A tryptophan sat near the start of a leucine-rich helix in the target, molybdopterin-guanine dinucleotide biosynthesis protein B from Sutcliffiella. With that helix and the neighbouring strands, it formed the site occupied by a 69-residue minibinder.

Target sequence: MGGKMNIIQVVGYKNSGKTTLVEKIIRYFTKNGLQIGSIKHHGHGGKLESVEGTDSVRHQKAGALLSTVQGDGEVQLFAHGEEWSLAKIVQLYEFLNVRKVIIEGYKKEGYPKIVLIKNDNDLNMLDELSNIIAVICWDNVVFKNNNGIPTFYLEEDERFIHWLWEEVSKENE

Starting binder sequence: MVQVEADGNDLYLRFSAEQLAASPKEIATILFGDPSDEGEREMRESLRENNPEVYELFMAALEDDDDDD

Folding the sequences together gives this model.
């Protein structure tokens, strides 16, 4: 019963280029007529990542449980709840009939993953993650591709994005 | 386009005014989907206090199907 949802994660350590790559993928897919949603994970628990400076954080710090900010045809909604699991967010996209989703982060989840490697120390991540479909390396990385996983250098982003487009098209069923 | 950012108990949604106009009931249902849930009641009250005009929009959308006995 595999879902019709095509979900792909982009993972990597901080400053590995995740956000830039996700933005390029979204831009390419949107220009080619594909409706795509995105999910971005910030740190939580005892290791909170700072997201300071956004209007949403200012509302949160003021104690809002649910608030909106509107401007220029866009609505931003902040909700503080008991738990916003990835599964619930995916259900939101299904309800909105958005079938292609790119996730920035959530590396412990089991969706197909594109892994960014900024330096040789990051290579340990490949042993800890499941369902890796591609590896993208910065040009200073020495990576021996013994498993035949599709591998790209960061500067090959056009080639990578075209490859990804074809992979996503194959997964329509 | 819809964008979602999540941080544990916090959710940030970005969507267009067109998406809000097309699916206000569905969005409100996801946010307030169990009216017996105390946490969801607290979120409704927070929206009412912080953004009363948006509160009225969502509540009106949820009540459109409440017509006949």
């Amino acid at each position: 019963m595999g879902g019709k949802m095509n979900i792909i994660q982009v993972v990597g350590y901080k400053n590995s280029g995740k956000t830039t790559l996700v933005e390029k993928i979204i831009r390419y897919f949107t220009k080619n007529g594909l409706q795509i949603g995105s999910i971005k994970h910030h740190g939580h628990g005892g290791k909170l990542e700072s997201v300071e400076g956004t209007d949403s954080v200012r509302h949160q710090k003021a104690g809002a449980l649910l608030s909106t900010v509107q401007g220029d045809g866009e609505v931003q909604l902040f909700a503080h709840g008991e738990e916003w699991s990835l599964a619930k967010i995916v259900q939101l996209y299904e309800f909105l009939n958005v079938r292609k989703v790119i996730i920035e982060g959530y590396k412990k989840e089991g969706y197909p993953k594109i892994v960014l490697i900024k330096n040789d120390n990051d290579l340990n991540m490949l042993d800890e993650l499941s369902n890796i479909i591609a590896v993208i390396c910065w040009d200073n990385v020495v990576f021996k591709n013994n498993n035949g996983i599709p591998t790209f250098y960061l500067e090959e982003d056009e080639r990578f994005i075209h490859w990804l487009w074809e992979e996503v098209s194959k997964e329509n069923e | 386009m819809v964008q979602v950012e999540a941080d544990g108990n916090d959710l940030y949604l970005r969507f267009s005014a067109e998406q809000l106009a097309a699916s206000p009931k569905e969005i409100a249902t996801i946010l307030f989907g169990d009216p017996s849930d105390e946490g969801e009641r607290e979120m409704r009250e927070s929206l009412r206090e912080n953004n009363p005009e948006v509160y009225e929009l969502f509540m009106a959308a949820l009540e459109d199907d409440d017509d006949d006995d």

Nothing was measured in the laboratory, and all structures and effects on binding were computed. In the starting complex, the binder's first strand paired with target S38, K40 and H42, and its second with target V75, L77 and A79. Its helices lay against nonpolar target residues, including L66, V75 and F95. Each step applied one swap to the current lead, the best design up to that point, and was judged against it.

## Step 1: L20F

Binder L20, in the first helix, rested against target V75. Replacing it with phenylalanine was expected to enhance affinity greatly. The ring kept that partner, while binder F15 lost its side-chain contact with it. Binder T29 reached target F95, binder M43 met target W84, and binder E40 formed a salt bridge with target K88. The broader side chain may have covered the valine better and resettled the helices. The swap was carried forward.

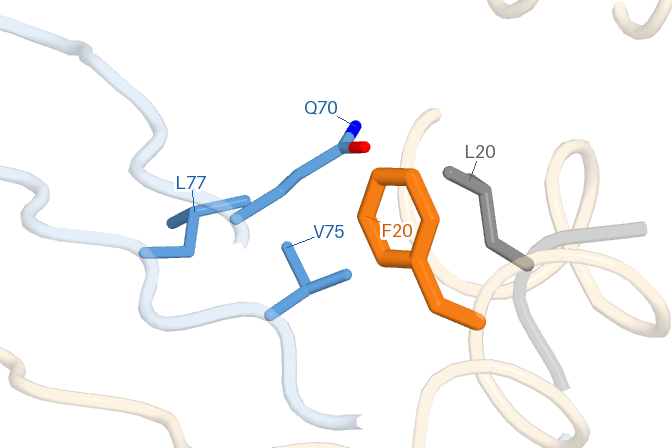
L20F, with the old side chain in gray, the new one in orange, and target Q70, V75 and L77 in blue. These views use one predicted model apiece and draw its polar contacts as dashes; the text goes by what most predictions agree on, which may be fewer bonds.

## Step 2: M43L

In the third helix, binder M43 lay against target L65, L66 and W84. With leucine in its place, predicted affinity rose. The partners were unchanged, so the contacts did not explain the gain, although a less flexible side chain may have cost less to immobilize. This design, carrying L20F and M43L, became the current lead.

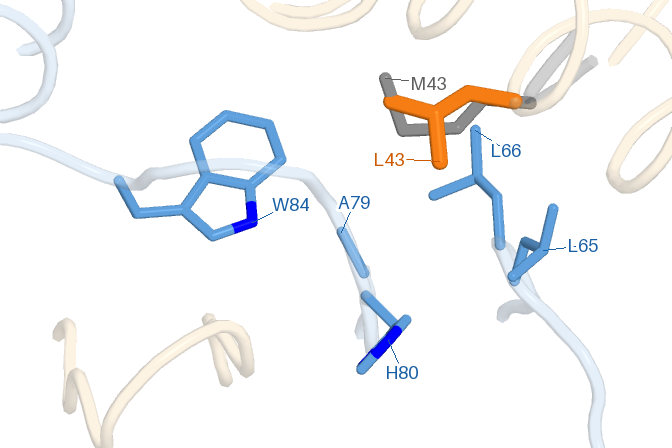
M43L beside target L65, L66, A79, H80 and W84.

## Step 3: L11Q

Glutamine replaced binder L11, a second-strand residue that touched target W84 and I89 and paired with the backbone of target A79. The variant underperformed in silico and was dropped. The glutamine kept the pairing and hydrogen-bonded to the tryptophan, but no longer reached target I89. The new bond probably did not repay the cost of placing an amide in nonpolar surroundings.

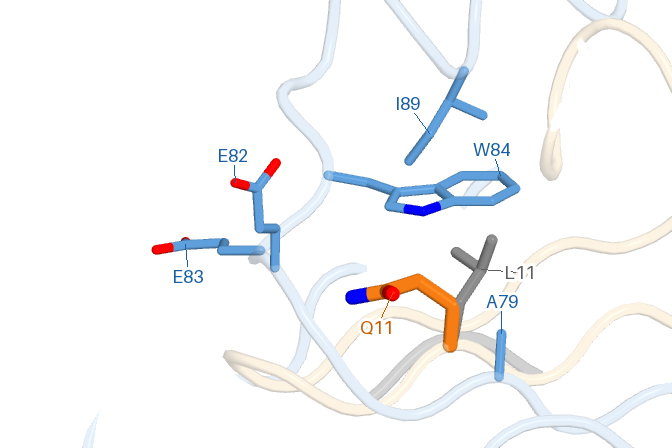
L11Q with target A79, W84 and I89.

## Step 4: E42L

Binder E42, in the third helix, only grazed target L65. The swap to leucine was computed to be strongly unfavorable, and glutamate was retained. The leucine made no closer contact. Elsewhere, binder N51 lost its hold on target S67 and T68, although binder Y12 gained target V51 and Q76. Removing the charge may have shifted the helix and the loop after it.

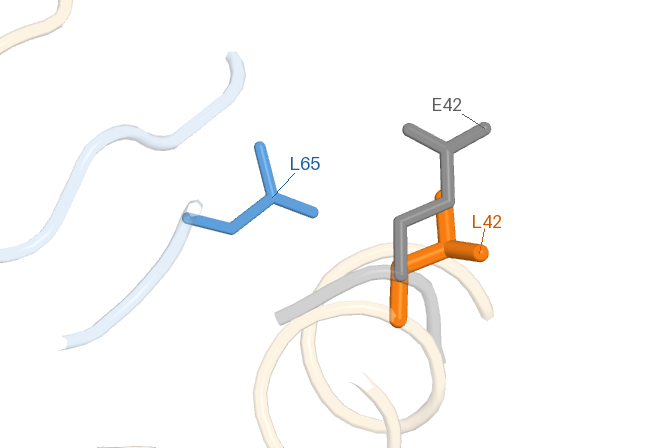
E42L near target L65.

## Step 5: E26D

Aspartate shortened binder E26, which extended from the second helix to target F95 and L96. Predicted affinity fell, so the current lead stood. The new side chain touched only the phenylalanine. Since the charge was conserved, glutamate's extra methylene probably mattered, through its reach or its greater helix propensity.

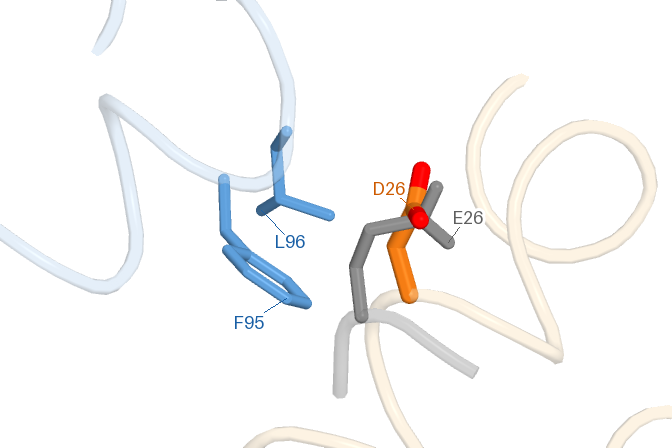
E26D alongside target F95 and L96.

## Step 6: F20I

The ring of binder F20, lying on target V75, was exchanged for isoleucine. This variant underperformed the current lead by a wide margin in silico and was set aside. It could not be placed reliably on the target, leaving its contacts unknown. Hydrophobicity alone seemed insufficient here, perhaps because isoleucine lacked the ring's reach and flat surface.

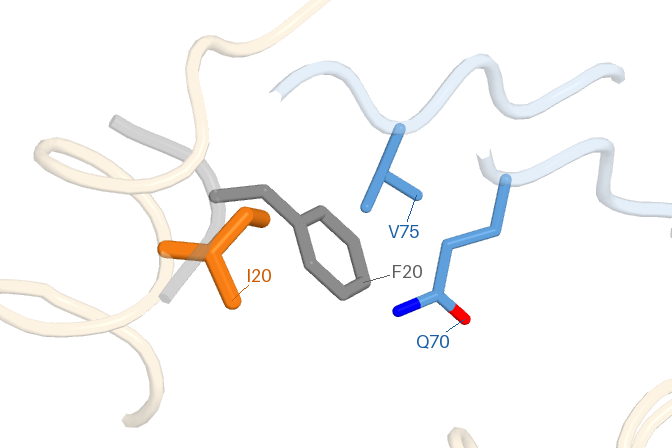
F20I with target Q70 and V75.

## Step 7: L43R

Arginine was introduced at binder L43, among target L65, L66 and W84. The swap was expected to reduce affinity and was not kept. The arginine preserved those contacts and hydrogen-bonded to the backbone of target H80, but binder E26 lost target L96, and the salt bridge to target K88 disappeared. A charge probably suited this nonpolar patch less well than leucine did.

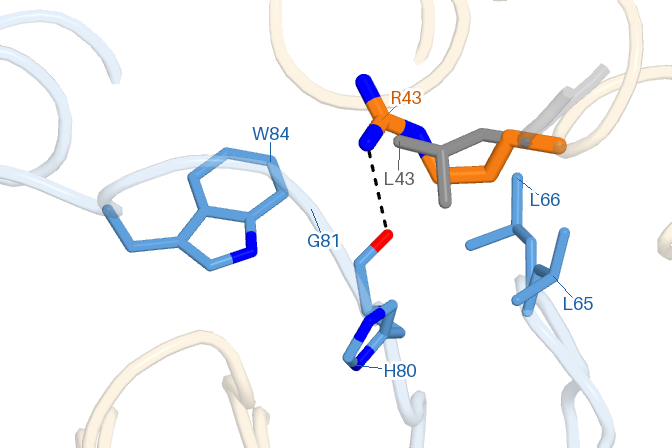
L43R among target L65, L66, H80, G81 and W84.

## Step 8: F32R

Binder F32, in the loop after the second helix, leaned on target L66. When it became arginine, predicted affinity fell sharply, and the phenylalanine stayed. No dependable model of the complex emerged. The ring may have been needed both to cover the target leucine and to support the binder's own fold.

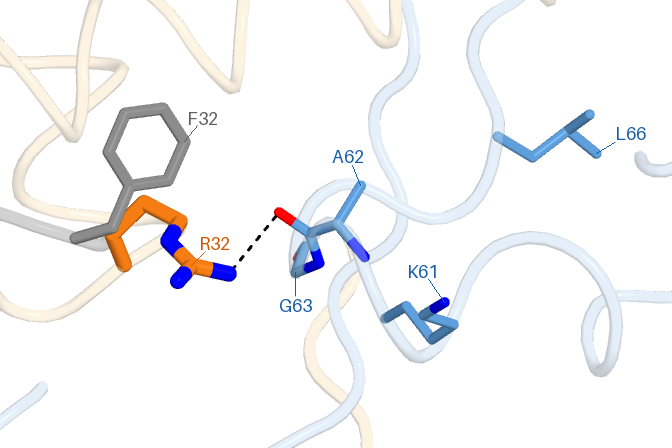
F32R near target K61, A62, G63 and L66.

## Step 9: I27A

Alanine replaced binder I27, a second-helix residue in marginal contact with target L77 and L92. The change was computed to be highly unfavorable and was discarded. The variant's position on the target was uncertain. Such faint original contacts hardly explained the loss, which suggested that the isoleucine helped hold the binder in shape.

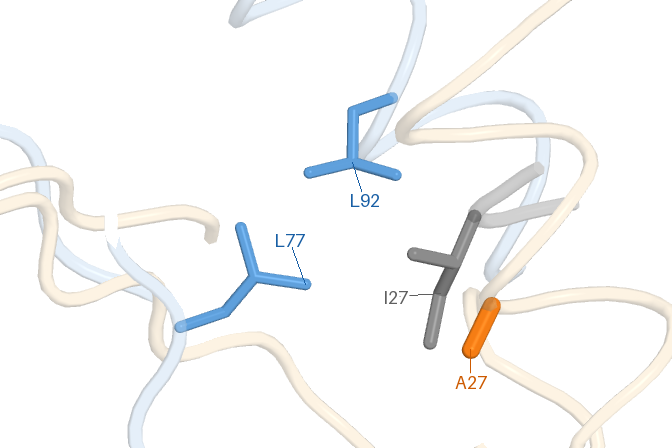
I27A, with the variant laid onto the earlier design's pose, beside target L77 and L92.

## Step 10: E40R

This swap reversed the charge of binder E40, the third-helix residue salt-bridged to target K88. The resulting design underperformed in silico, leaving the current lead in place. The arginine sat close to the lysine, so repulsion had probably replaced attraction. A new backbone bond between binder L47 and target L66 apparently did not compensate.

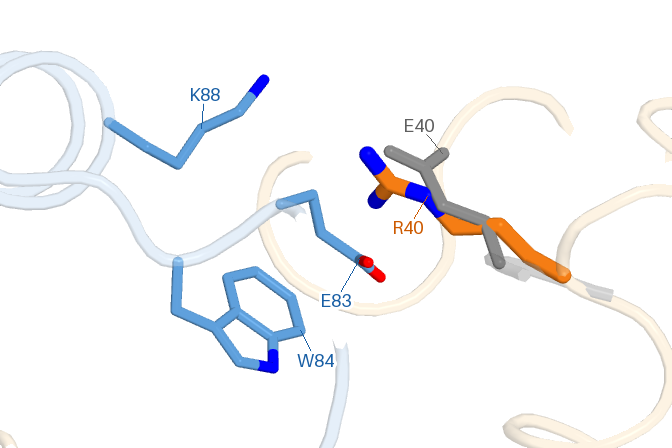
E40R with target E83, W84 and K88.

## Step 11: V4I

Binder V4, in the first strand, paired with target S38 and K40 and nestled against target I89 and Y93. Enlarging it to isoleucine was expected to reduce affinity substantially, so valine remained. The isoleucine kept its partners and added target L92 and a hydrogen bond to target Y93. However, binder L43 lost target W84, and the salt bridge to target K88 opened. The extra bulk may have displaced neighbouring parts of the interface.

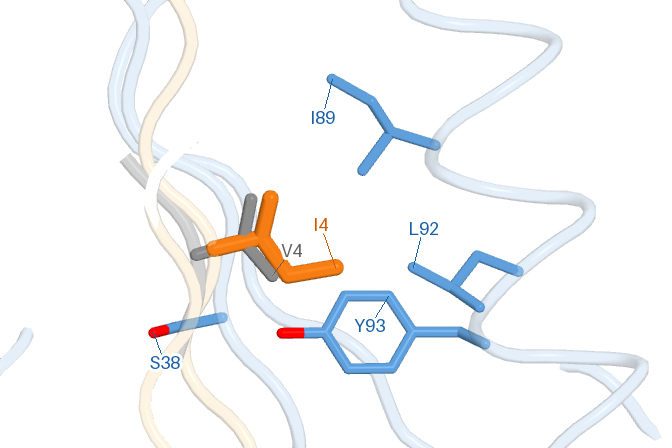
V4I beside target S38, I89, L92 and Y93.

## Step 12: I30A

From the second helix, binder I30 contacted target K88, Q91, L92 and F95. Trimming it to alanine was computed to be unfavorable, and the swap was rejected. Of those partners, only L92 and F95 remained, while neighbouring binder L31 lost target L66 and W84. The methyl group likely left space unfilled against the target helix.

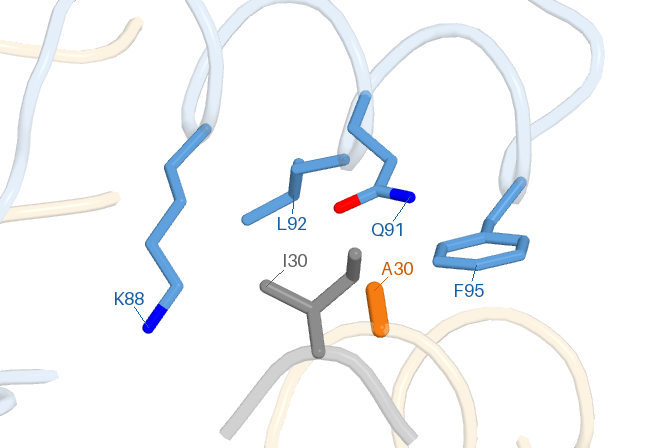
I30A facing target K88, Q91, L92 and F95.

## Step 13: Q19H

Histidine took the place of binder Q19, which brushed target Q35 and L96 from the first helix. Predicted affinity fell steeply, and the current lead was unchanged. The modelling gave no trustworthy arrangement for this variant, and the glutamine's sparse contacts offered no explanation. The rigid ring may simply have fitted poorly.

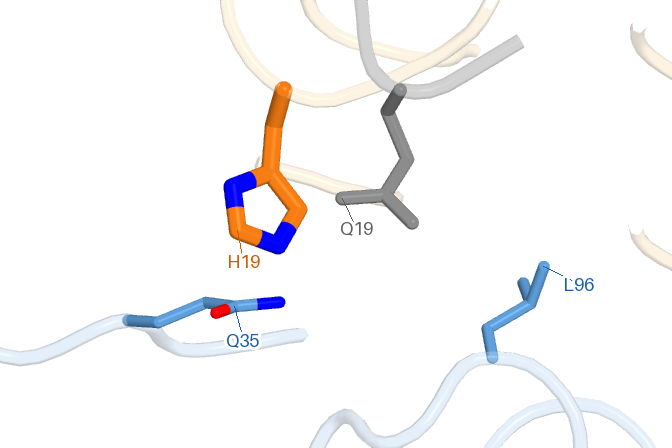
Q19H near target Q35 and L96.

## Step 14: I30F

Phenylalanine was tried at binder I30, opposite target K88, Q91, L92 and F95. The variant outperformed the current lead in silico and replaced it. The new residue gave up target Q91 but reached target W84, and its backbone hydrogen-bonded to target K88. Binder L31 and L43 lost the tryptophan, and binder E40 lost its salt bridge. Filling the space between target W84 and F95 with a ring plausibly outweighed these losses.

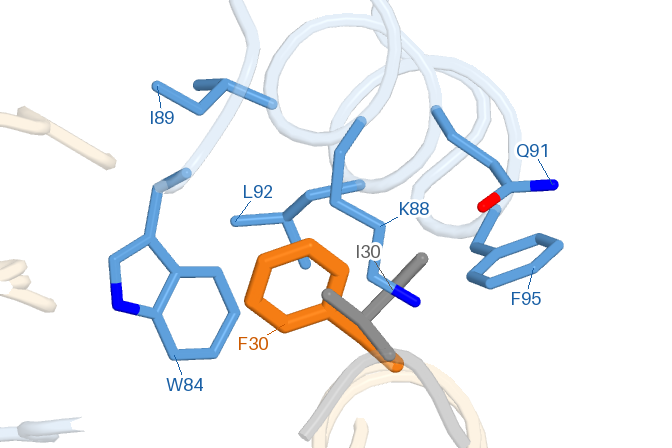
I30F among target W84, K88, L92 and F95.

## Step 15: F30Y

Tyrosine added a hydroxyl to binder F30, whose ring touched target W84, K88, L92 and F95. Predicted affinity was essentially unchanged, and phenylalanine was kept. The tyrosine held the same partners, reached target Q91 and hydrogen-bonded to the backbone of target K88. The ring probably did most of the work, with the hydroxyl earning about what it cost to desolvate.

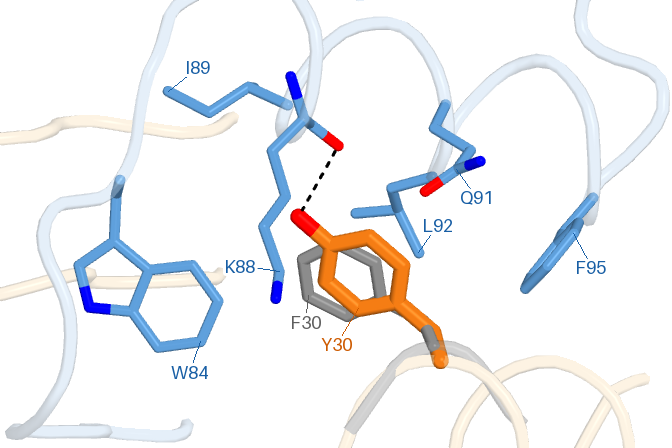
F30Y with target W84, K88, Q91, L92 and F95.

## Step 16: Q19D

Binder Q19, at the fringe of target Q35 and L96, was changed to aspartate. The swap was computed to be roughly neutral and was not adopted. The aspartate made no persistent contact with the target. Glutamine's contacts therefore seemed dispensable, and the histidine result more likely reflected a difficulty with that particular side chain.

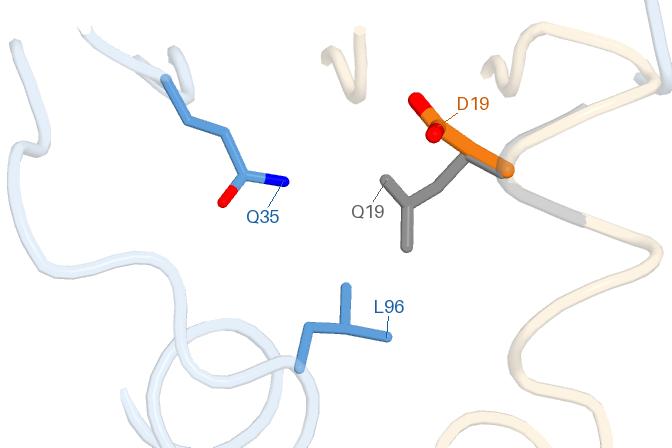
Q19D near target Q35 and L96.

## What the predictions favored

The best design overall carried L20F, M43L and I30F. It far outperformed the starting binder in silico, and its interface was modelled with confidence.

Final binder sequence: MVQVEADGNDLYLRFSAEQFAASPKEIATFLFGDPSDEGERELRESLRENNPEVYELFMAALEDDDDDD

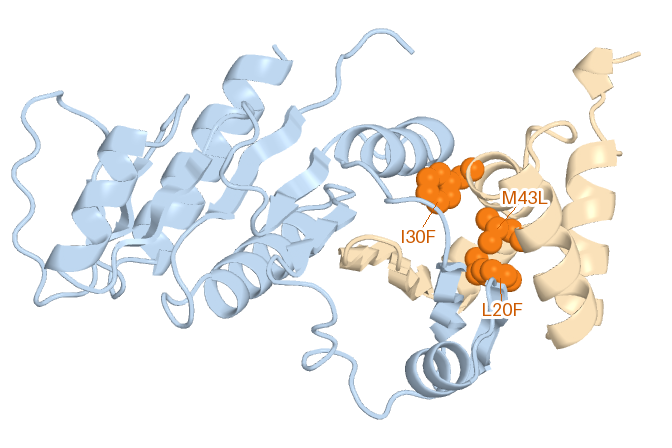
The whole final complex, with the target pale blue, the binder pale orange, and the side chains changed by L20F, I30F and M43L as orange spheres.

The predictions favored a binder whose strands paired with the target backbone along S38 to H42 and V75 to A79, supported by closely fitted nonpolar side chains. On the binder's strands, valine was preferred at position 4 and leucine at 11. In its helices, the preferences were phenylalanine at 20 over target V75, phenylalanine or tyrosine at 30 between target W84 and F95, and leucine at 43 against target L65 and L66. Binder F32, I27 and the longer acidic side chain of E26 were best retained.

The predictions argued against putting polar or charged groups at binder positions 11, 32 and 43, placing a positive charge beside target K88, shrinking binder positions 27 and 30, or enlarging position 4. They also disfavored histidine at binder position 19 and leucine at 42, so light contact with the target did not mean that a residue could be changed freely.